Side-chain replacements in a nanobody modelled against a Haloferax methyltransferase domain

A histidine in a loop of the target, a methyltransferase domain-containing protein from Haloferax, meets three parts of the starting nanobody at once: the framework and the binding loops CDR1 and CDR3. None of the binders described here has been made or assayed, so all structures and binding effects are predictions.

Target sequence: MPDDALGLAMLDRFRGCLRAPCIYRDGADTGDAHIYEHYLVPSERWPESKWEFVESLRPPVLDVGCGAGQHALAIQDRGEVVAFDVSPNAVRTARARGVESALVGDMFDPPTESGRFETVLANGTQIGLAGSLGDLANLLASLSEYTTDTGELVVDSYDSTRIDSEEFFGYRPDSRTGIARRTFHVEYGDLRGPDLEFLLVSPERLREVASDAGLDVADVSYSAPESSYFKARLR

Starting nanobody: EVQLVESGGGLVQPGRSLTLSCAASGFALSTKINGWYRQAPGKQRELVAAIVYDVTNYADSVKGRFTISRDNAKNSIYLQMNSLRPEDTALYYCAATNIFPGRQYWGQGTQVTVSS

Numbering runs sequentially along each chain and follows no antibody scheme. The histidine is target H34, and its partners are binder Y37, I33 and T97. Around it, CDR2 lies along target E37, V41, R45 and P47, while CDR3 reaches target Y24, Y158, E167 and R182. Each mutant derives from the working design, the best sequence up to that point, which is initially the starting nanobody.

Mutant 1. Y53E in CDR2 is combined with P101N in CDR3. Binder Y53 rests against target P47, and binder P101 against target Y24, R182 and F184. Predicted binding with these replacements worsens sharply. The mutant cannot be placed on the target with confidence, so its contacts are unknown. Exchanging two rings for polar side chains may remove useful packing, but the two effects cannot be separated.

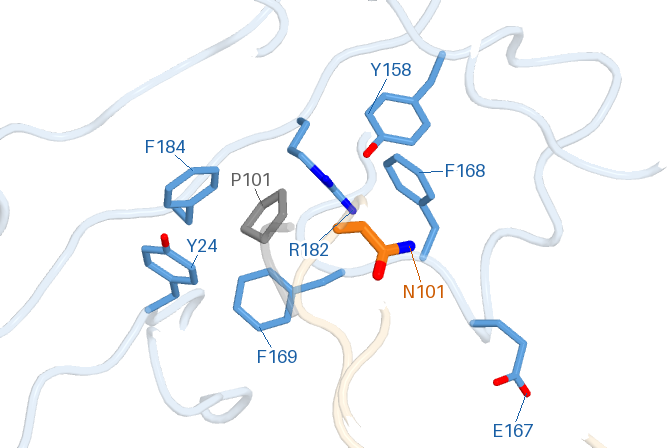
P101N among target Y24, R182 and F184, with the mutant overlaid on the earlier pose, the old side chain in gray, the new one in orange and target residues in blue. Only one of the repeated predictions is pictured each time, with dashes for its possible hydrogen bonds; the text counts only contacts that most of the models share.

Mutant 2. N57M in CDR2 accompanies G102H in CDR3. Binder N57 hydrogen-bonds to target R13 and E37 and lies against target Y36, whereas the glycine only grazes target Y24 and F169. This variant is expected to bind the target less well. It adopts a different pose, with the methionine on target V104 and the histidine on target F108. Methionine cannot reproduce the amide's hydrogen bonds, and histidine adds bulk where there was no side chain, so either could disfavor the original arrangement.

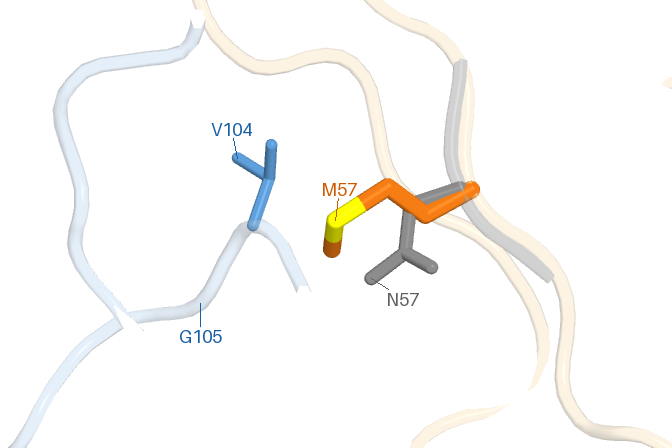
N57M beside target V104 and G105, with the earlier binder overlaid on the mutant's pose.

Mutant 3. F100I and R103L both alter CDR3. The phenylalanine contacts target Y24 and H38 and makes a backbone hydrogen bond to target Y158; the arginine forms a salt bridge with target D29 and leans on target E167. For this pair, the prediction is binding much weakened relative to the working design. Binder I100 keeps the backbone bond and meets target Y229, while binder L103 lies against target E167 and F168. The pose shifts, adding some packing elsewhere but breaking the hydrogen bonds from binder Y37 to target D32 and from binder T97 to target H34. Removing a positive charge from acidic surroundings may contribute, although neither replacement is isolated.

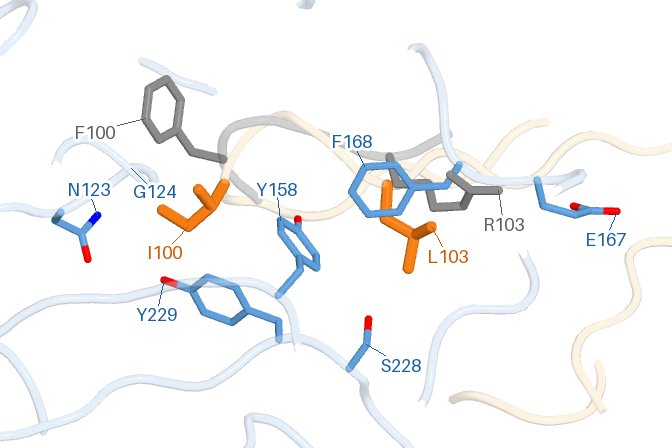
F100I and R103L near target Y158, E167, F168 and Y229, with the earlier binder overlaid on the mutant's pose.

Mutant 4. T97L and P101L place two leucines in CDR3. Binder T97 both touches and hydrogen-bonds to target H34, and binder P101 sits against target Y24, R182 and F184. The computed verdict is greatly reduced binding. Binder L97 still touches the histidine but has no hydroxyl to bond with it. Binder L101 retains the two aromatic partners and makes a backbone hydrogen bond to target R182, while its neighbor F100 loses target Y24 and H38. The missing hydroxyl and a disturbed loop tip are both plausible causes.

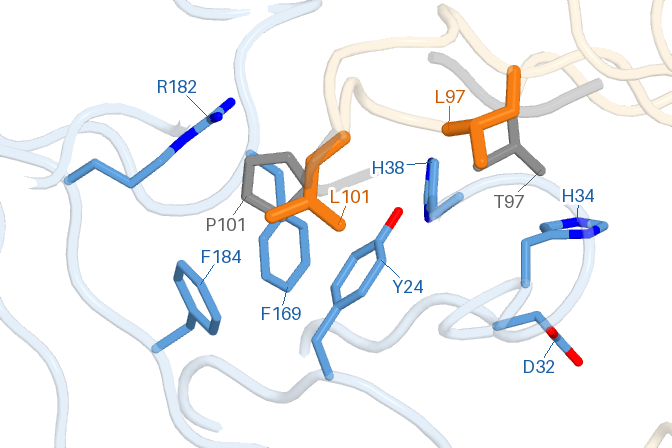
T97L and P101L with target Y24, H34, H38, R182 and F184.

Mutant 5. V55A in CDR2 is paired with F100I in CDR3. The valine contacts target V41 and R45; the phenylalanine contacts target Y24 and H38, with a backbone bond to target Y158. What happens to predicted binding is that it goes up, and both replacements enter the working design. Binder A55 keeps the valine's partners, and binder I100 settles against target Y158 and Y229. Binder P101 trades packing on target R182 for a backbone hydrogen bond, binder Y105 gains packing against target E167, and binder D54 loses its salt bridge and backbone bond to target R45. An aliphatic side chain may suit the two target tyrosines, but the gain cannot be assigned to either replacement alone.

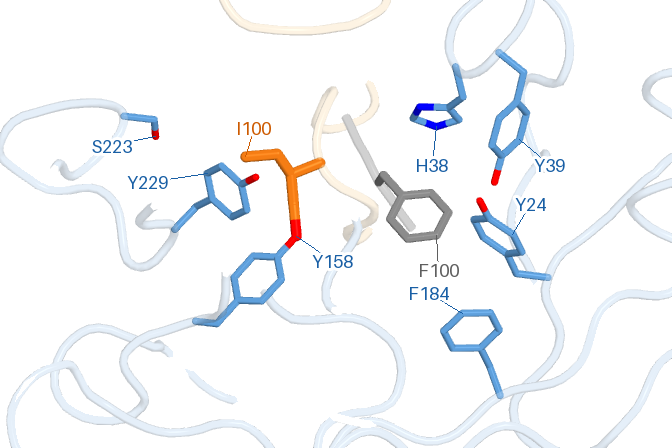
F100I with target Y24, H38, Y158 and Y229.

Mutant 6. Y53S and Y105F change one tyrosine each in CDR2 and CDR3. Binder Y53 lies on target P47, and binder Y105 touches and hydrogen-bonds to target E167. Modelled binding with this pair worsens considerably. The serine scarcely reaches target R45 and P47, the phenylalanine has no lasting target contact, and binder A55 loses target R45. The likely costs are a ring at one position and a hydroxyl at the other, in unknown proportion.

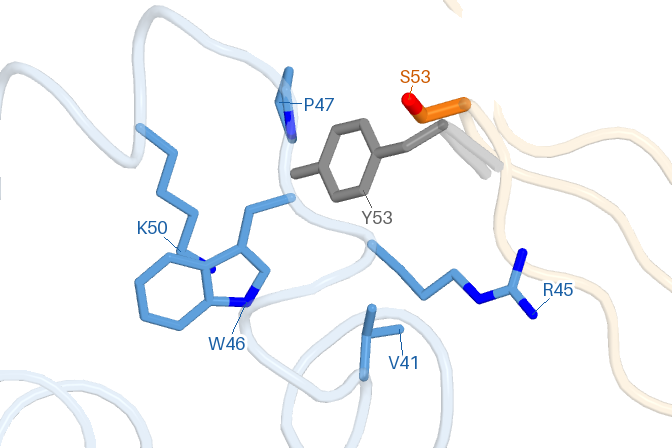
Y53S near target V41, R45 and P47.

Mutant 7. N98T changes a CDR3 residue that only brushes target H38 and E167. The N98T variant is predicted to bind the target far worse. The threonine remains marginally in touch with target H38, but binder T97 loses its hydrogen bond to target H34 and binder Q104 no longer rests on target G31. The effect therefore seems indirect, perhaps because a side chain branched near the backbone alters the shape of the loop.

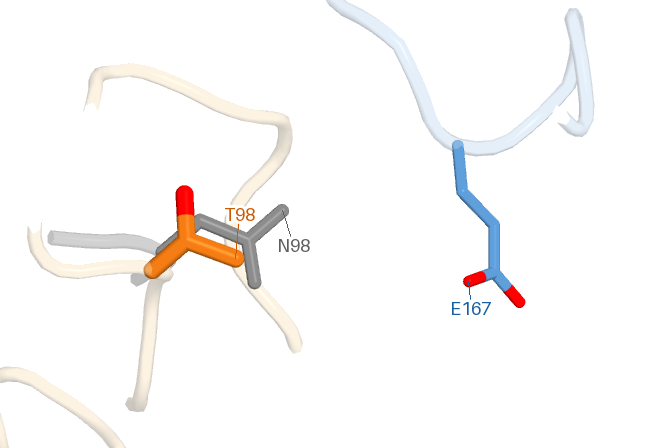
N98T beside target E167.

Mutant 8. A50W in CDR2 comes with I99Q in CDR3. The alanine is at the edge of contact with target E37, and the isoleucine makes a backbone hydrogen bond to target H38. The computed call is severely weakened binding relative to the working design. No reliable pose emerges. Tryptophan may be too large for the space, or glutamine may unsettle CDR3, but there are no contacts to support either reading.

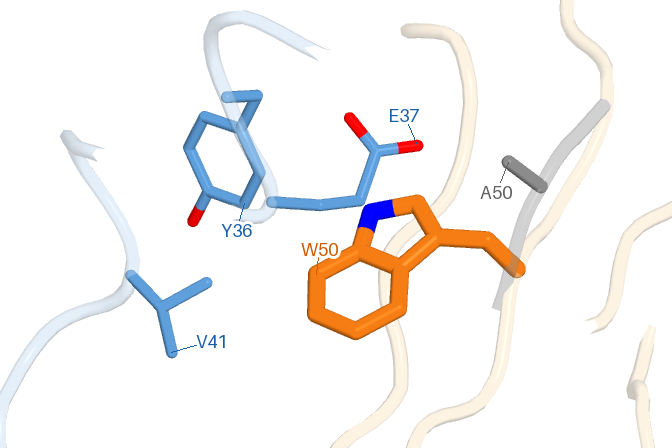
A50W with target Y36, E37 and V41.

Mutant 9. I100P replaces the CDR3 isoleucine that rests against target Y158 and Y229. The verdict on I100P is improved predicted binding, and the proline joins A55 in the working design. It touches the same two tyrosines, while binder I99 gives up its backbone bond to target H38. New contacts do not explain the gain. Proline restricts the backbone, and the consecutive prolines P100 and P101 may hold the binder's loop near its bound shape.

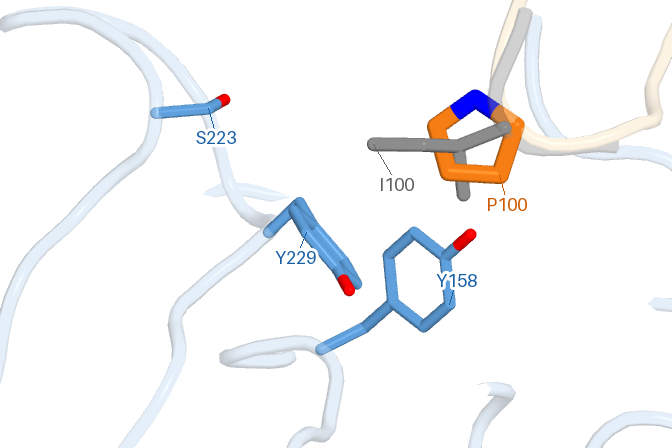
I100P with target Y158, S223 and Y229.

Mutant 10. D54Q alters a CDR2 aspartate that now only skims target R45. What happens to modelled binding is that it stays put, and the working design keeps D54. The longer, neutral glutamine does lie against target R45. Its extra packing may simply offset the lost attraction between opposite charges, or the position may contribute little.

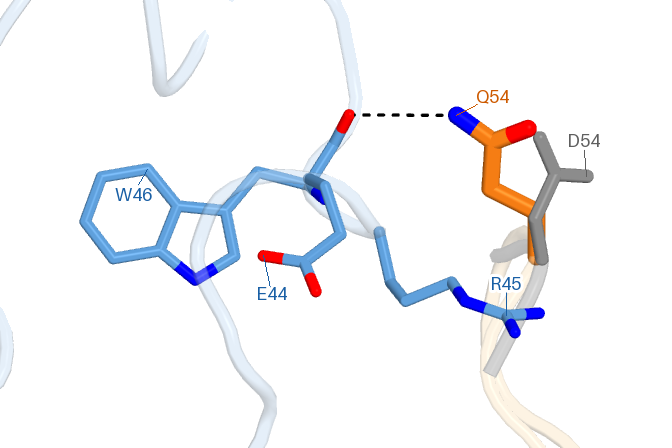
D54Q beside target E44, R45 and W46.

Mutant 11. Y53K replaces the CDR2 tyrosine on target P47, this time with no second change. Predicted binding with Y53K worsens greatly. The lysine still reaches that proline. In CDR3, binder P100 loses target Y158, and binder P101 exchanges packing on target H38 for packing on target R182 and F184. An aromatic face stacks well on proline, and a flexible, charged chain is probably a poor substitute, especially near target R45.

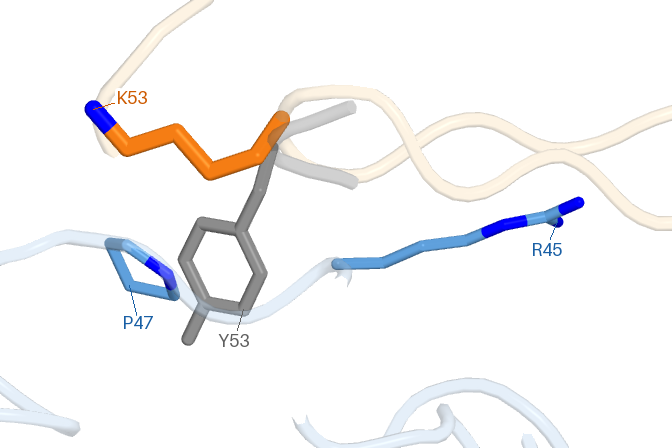
Y53K with target R45 and P47.

Mutant 12. I33H changes the CDR1 residue nestled among target H34, E37 and H38. The I33H variant is expected to bind the target much more weakly. Its placement on the target is too uncertain to assign contacts. Isoleucine presumably fills this space with a shape and nonpolar surface that a flat, polar imidazole cannot match.

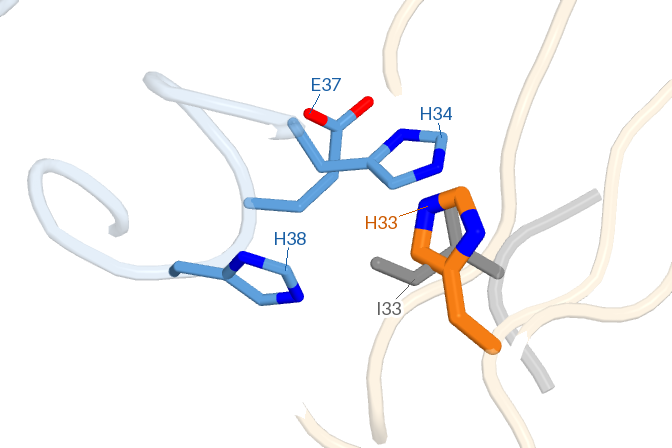
I33H among target H34, E37 and H38.

Mutant 13. P101I replaces the second CDR3 proline, which touches target Y24 and H38 and makes a backbone hydrogen bond to target R182. The prediction here is weakened binding relative to the working design. The isoleucine keeps target Y24 and the backbone bond but meets target F184 in place of H38, and binder P100 gains a backbone bond to target H38. Since the contacts are largely preserved or exchanged, the loss may reflect a less constrained loop.

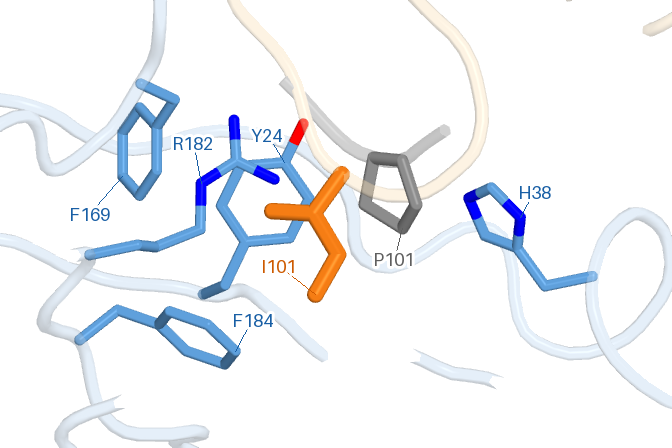
P101I with target Y24, H38, R182 and F184.

Mutant 14. A55G removes the CDR2 methyl group that sits against target V41 and R45. The modelled verdict on A55G is sharply reduced binding. Glycine hardly reaches either residue. The methyl appears to supply useful packing, and the added backbone freedom of glycine may also loosen CDR2.

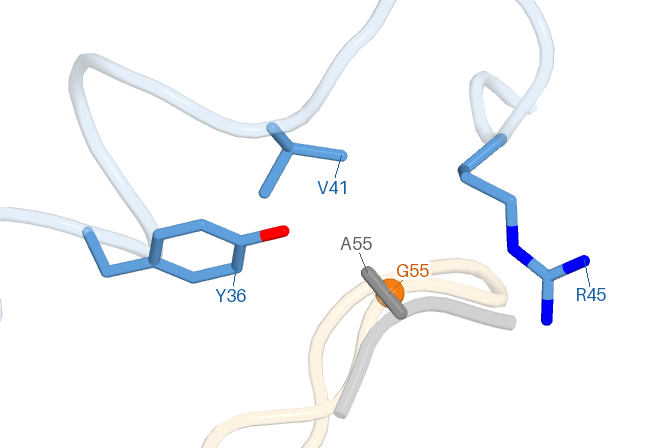
A55G near target Y36, V41 and R45.

Mutant 15. P100M and G102Y enlarge two residues at the tip of CDR3. The proline lies against target Y158 and Y229, and the glycine makes only glancing contact with target F169 and R182. What happens to predicted binding is that it drops steeply. No trustworthy pose is found. Lost rigidity at position 100 and crowding at position 102 are both possible, and this pair cannot distinguish them.

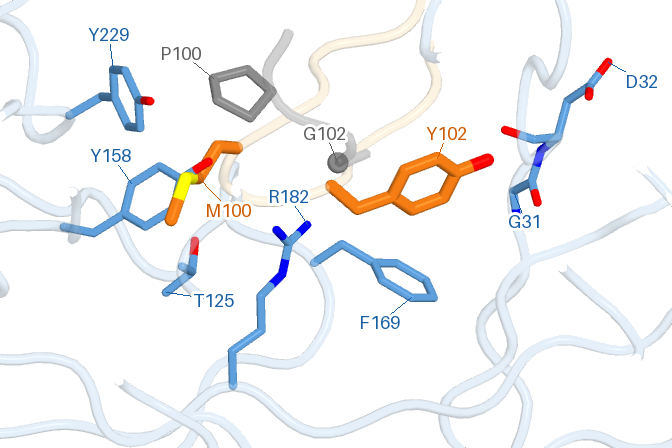
P100M and G102Y near target Y158, F169, R182 and Y229, with the mutant overlaid on the earlier pose.

Mutant 16. Y53R in CDR2 is combined with R103S in CDR3. The tyrosine covers target P47, while binder R103 now hydrogen-bonds to the backbone of target E166 and runs along target E167. Computed binding with these replacements worsens severely. The mutant has no dependable pose. Losing the aromatic ring could suffice, judging from Y53K, though serine also lacks the reach and charge that suit the acidic patch.

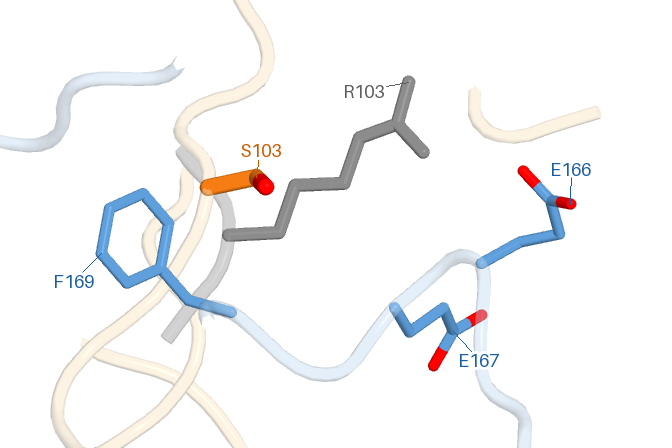
R103S with target E166, E167 and F169.

Mutant 17. A55E puts an acidic side chain in place of the CDR2 alanine that contacts target V41 and R45. The A55E variant is predicted to bind the target far less well. The glutamate nevertheless forms a salt bridge with target R45, hydrogen-bonds to target Y36 and touches target Y36 and V41, and binder D54 regains a backbone bond to target R45. These contacts do not account for the outcome. One possibility is that fitting a larger, charged group here and stripping away its water costs more than the new bonds return.

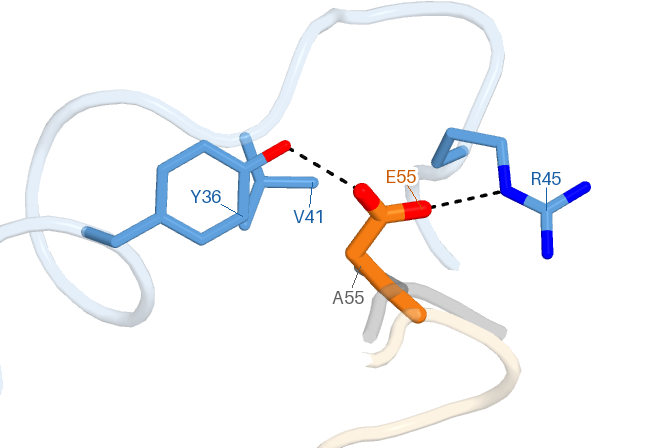
A55E with target Y36, V41 and R45.

The best design overall is mutant 9, which differs from the starting nanobody by V55A and F100P. Its predicted binding is far better than that of the start, and its interface is modelled with confidence.

Final nanobody: EVQLVESGGGLVQPGRSLTLSCAASGFALSTKINGWYRQAPGKQRELVAAIVYDATNYADSVKGRFTISRDNAKNSIYLQMNSLRPEDTALYYCAATNIPPGRQYWGQGTQVTVSS

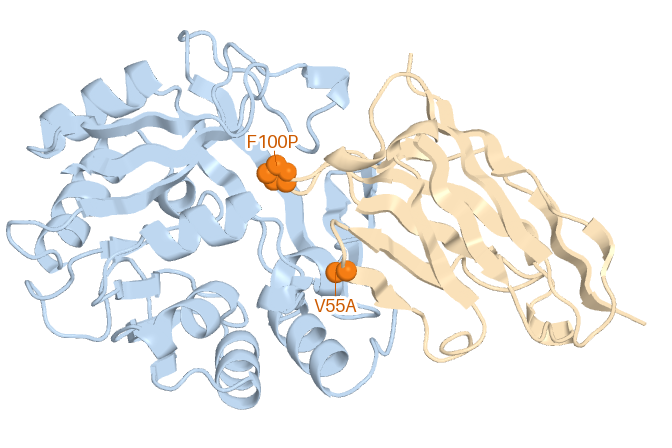
The whole final complex, with the target in pale blue, the binder in pale orange and the side chains that differ from the start as orange spheres.

The predictions favor a binder that surrounds target H34 with a nonpolar I33 and the hydroxyl groups of Y37 and T97, although Y37 is never varied and T97 changes only in a pair. In CDR2 they favor an aromatic residue at position 53 against target P47, and a small nonpolar one at position 55 against target V41 and R45, where alanine does much better than glycine or glutamate. Binder position 54 accepts aspartate or glutamine. In CDR3 they favor prolines at positions 100 and 101, facing target Y158, Y229 and Y24, with asparagine retained at position 98. Evidence from paired replacements, which is less direct, supports keeping binder N57 for target R13 and E37, binder R103 and Y105 near the acidic patch at target E167, and glycine at position 102. The changes to avoid, on these predictions, are charge at binder positions 53 and 55, a polar ring at 33, and replacements likely to loosen or crowd the tip of CDR3.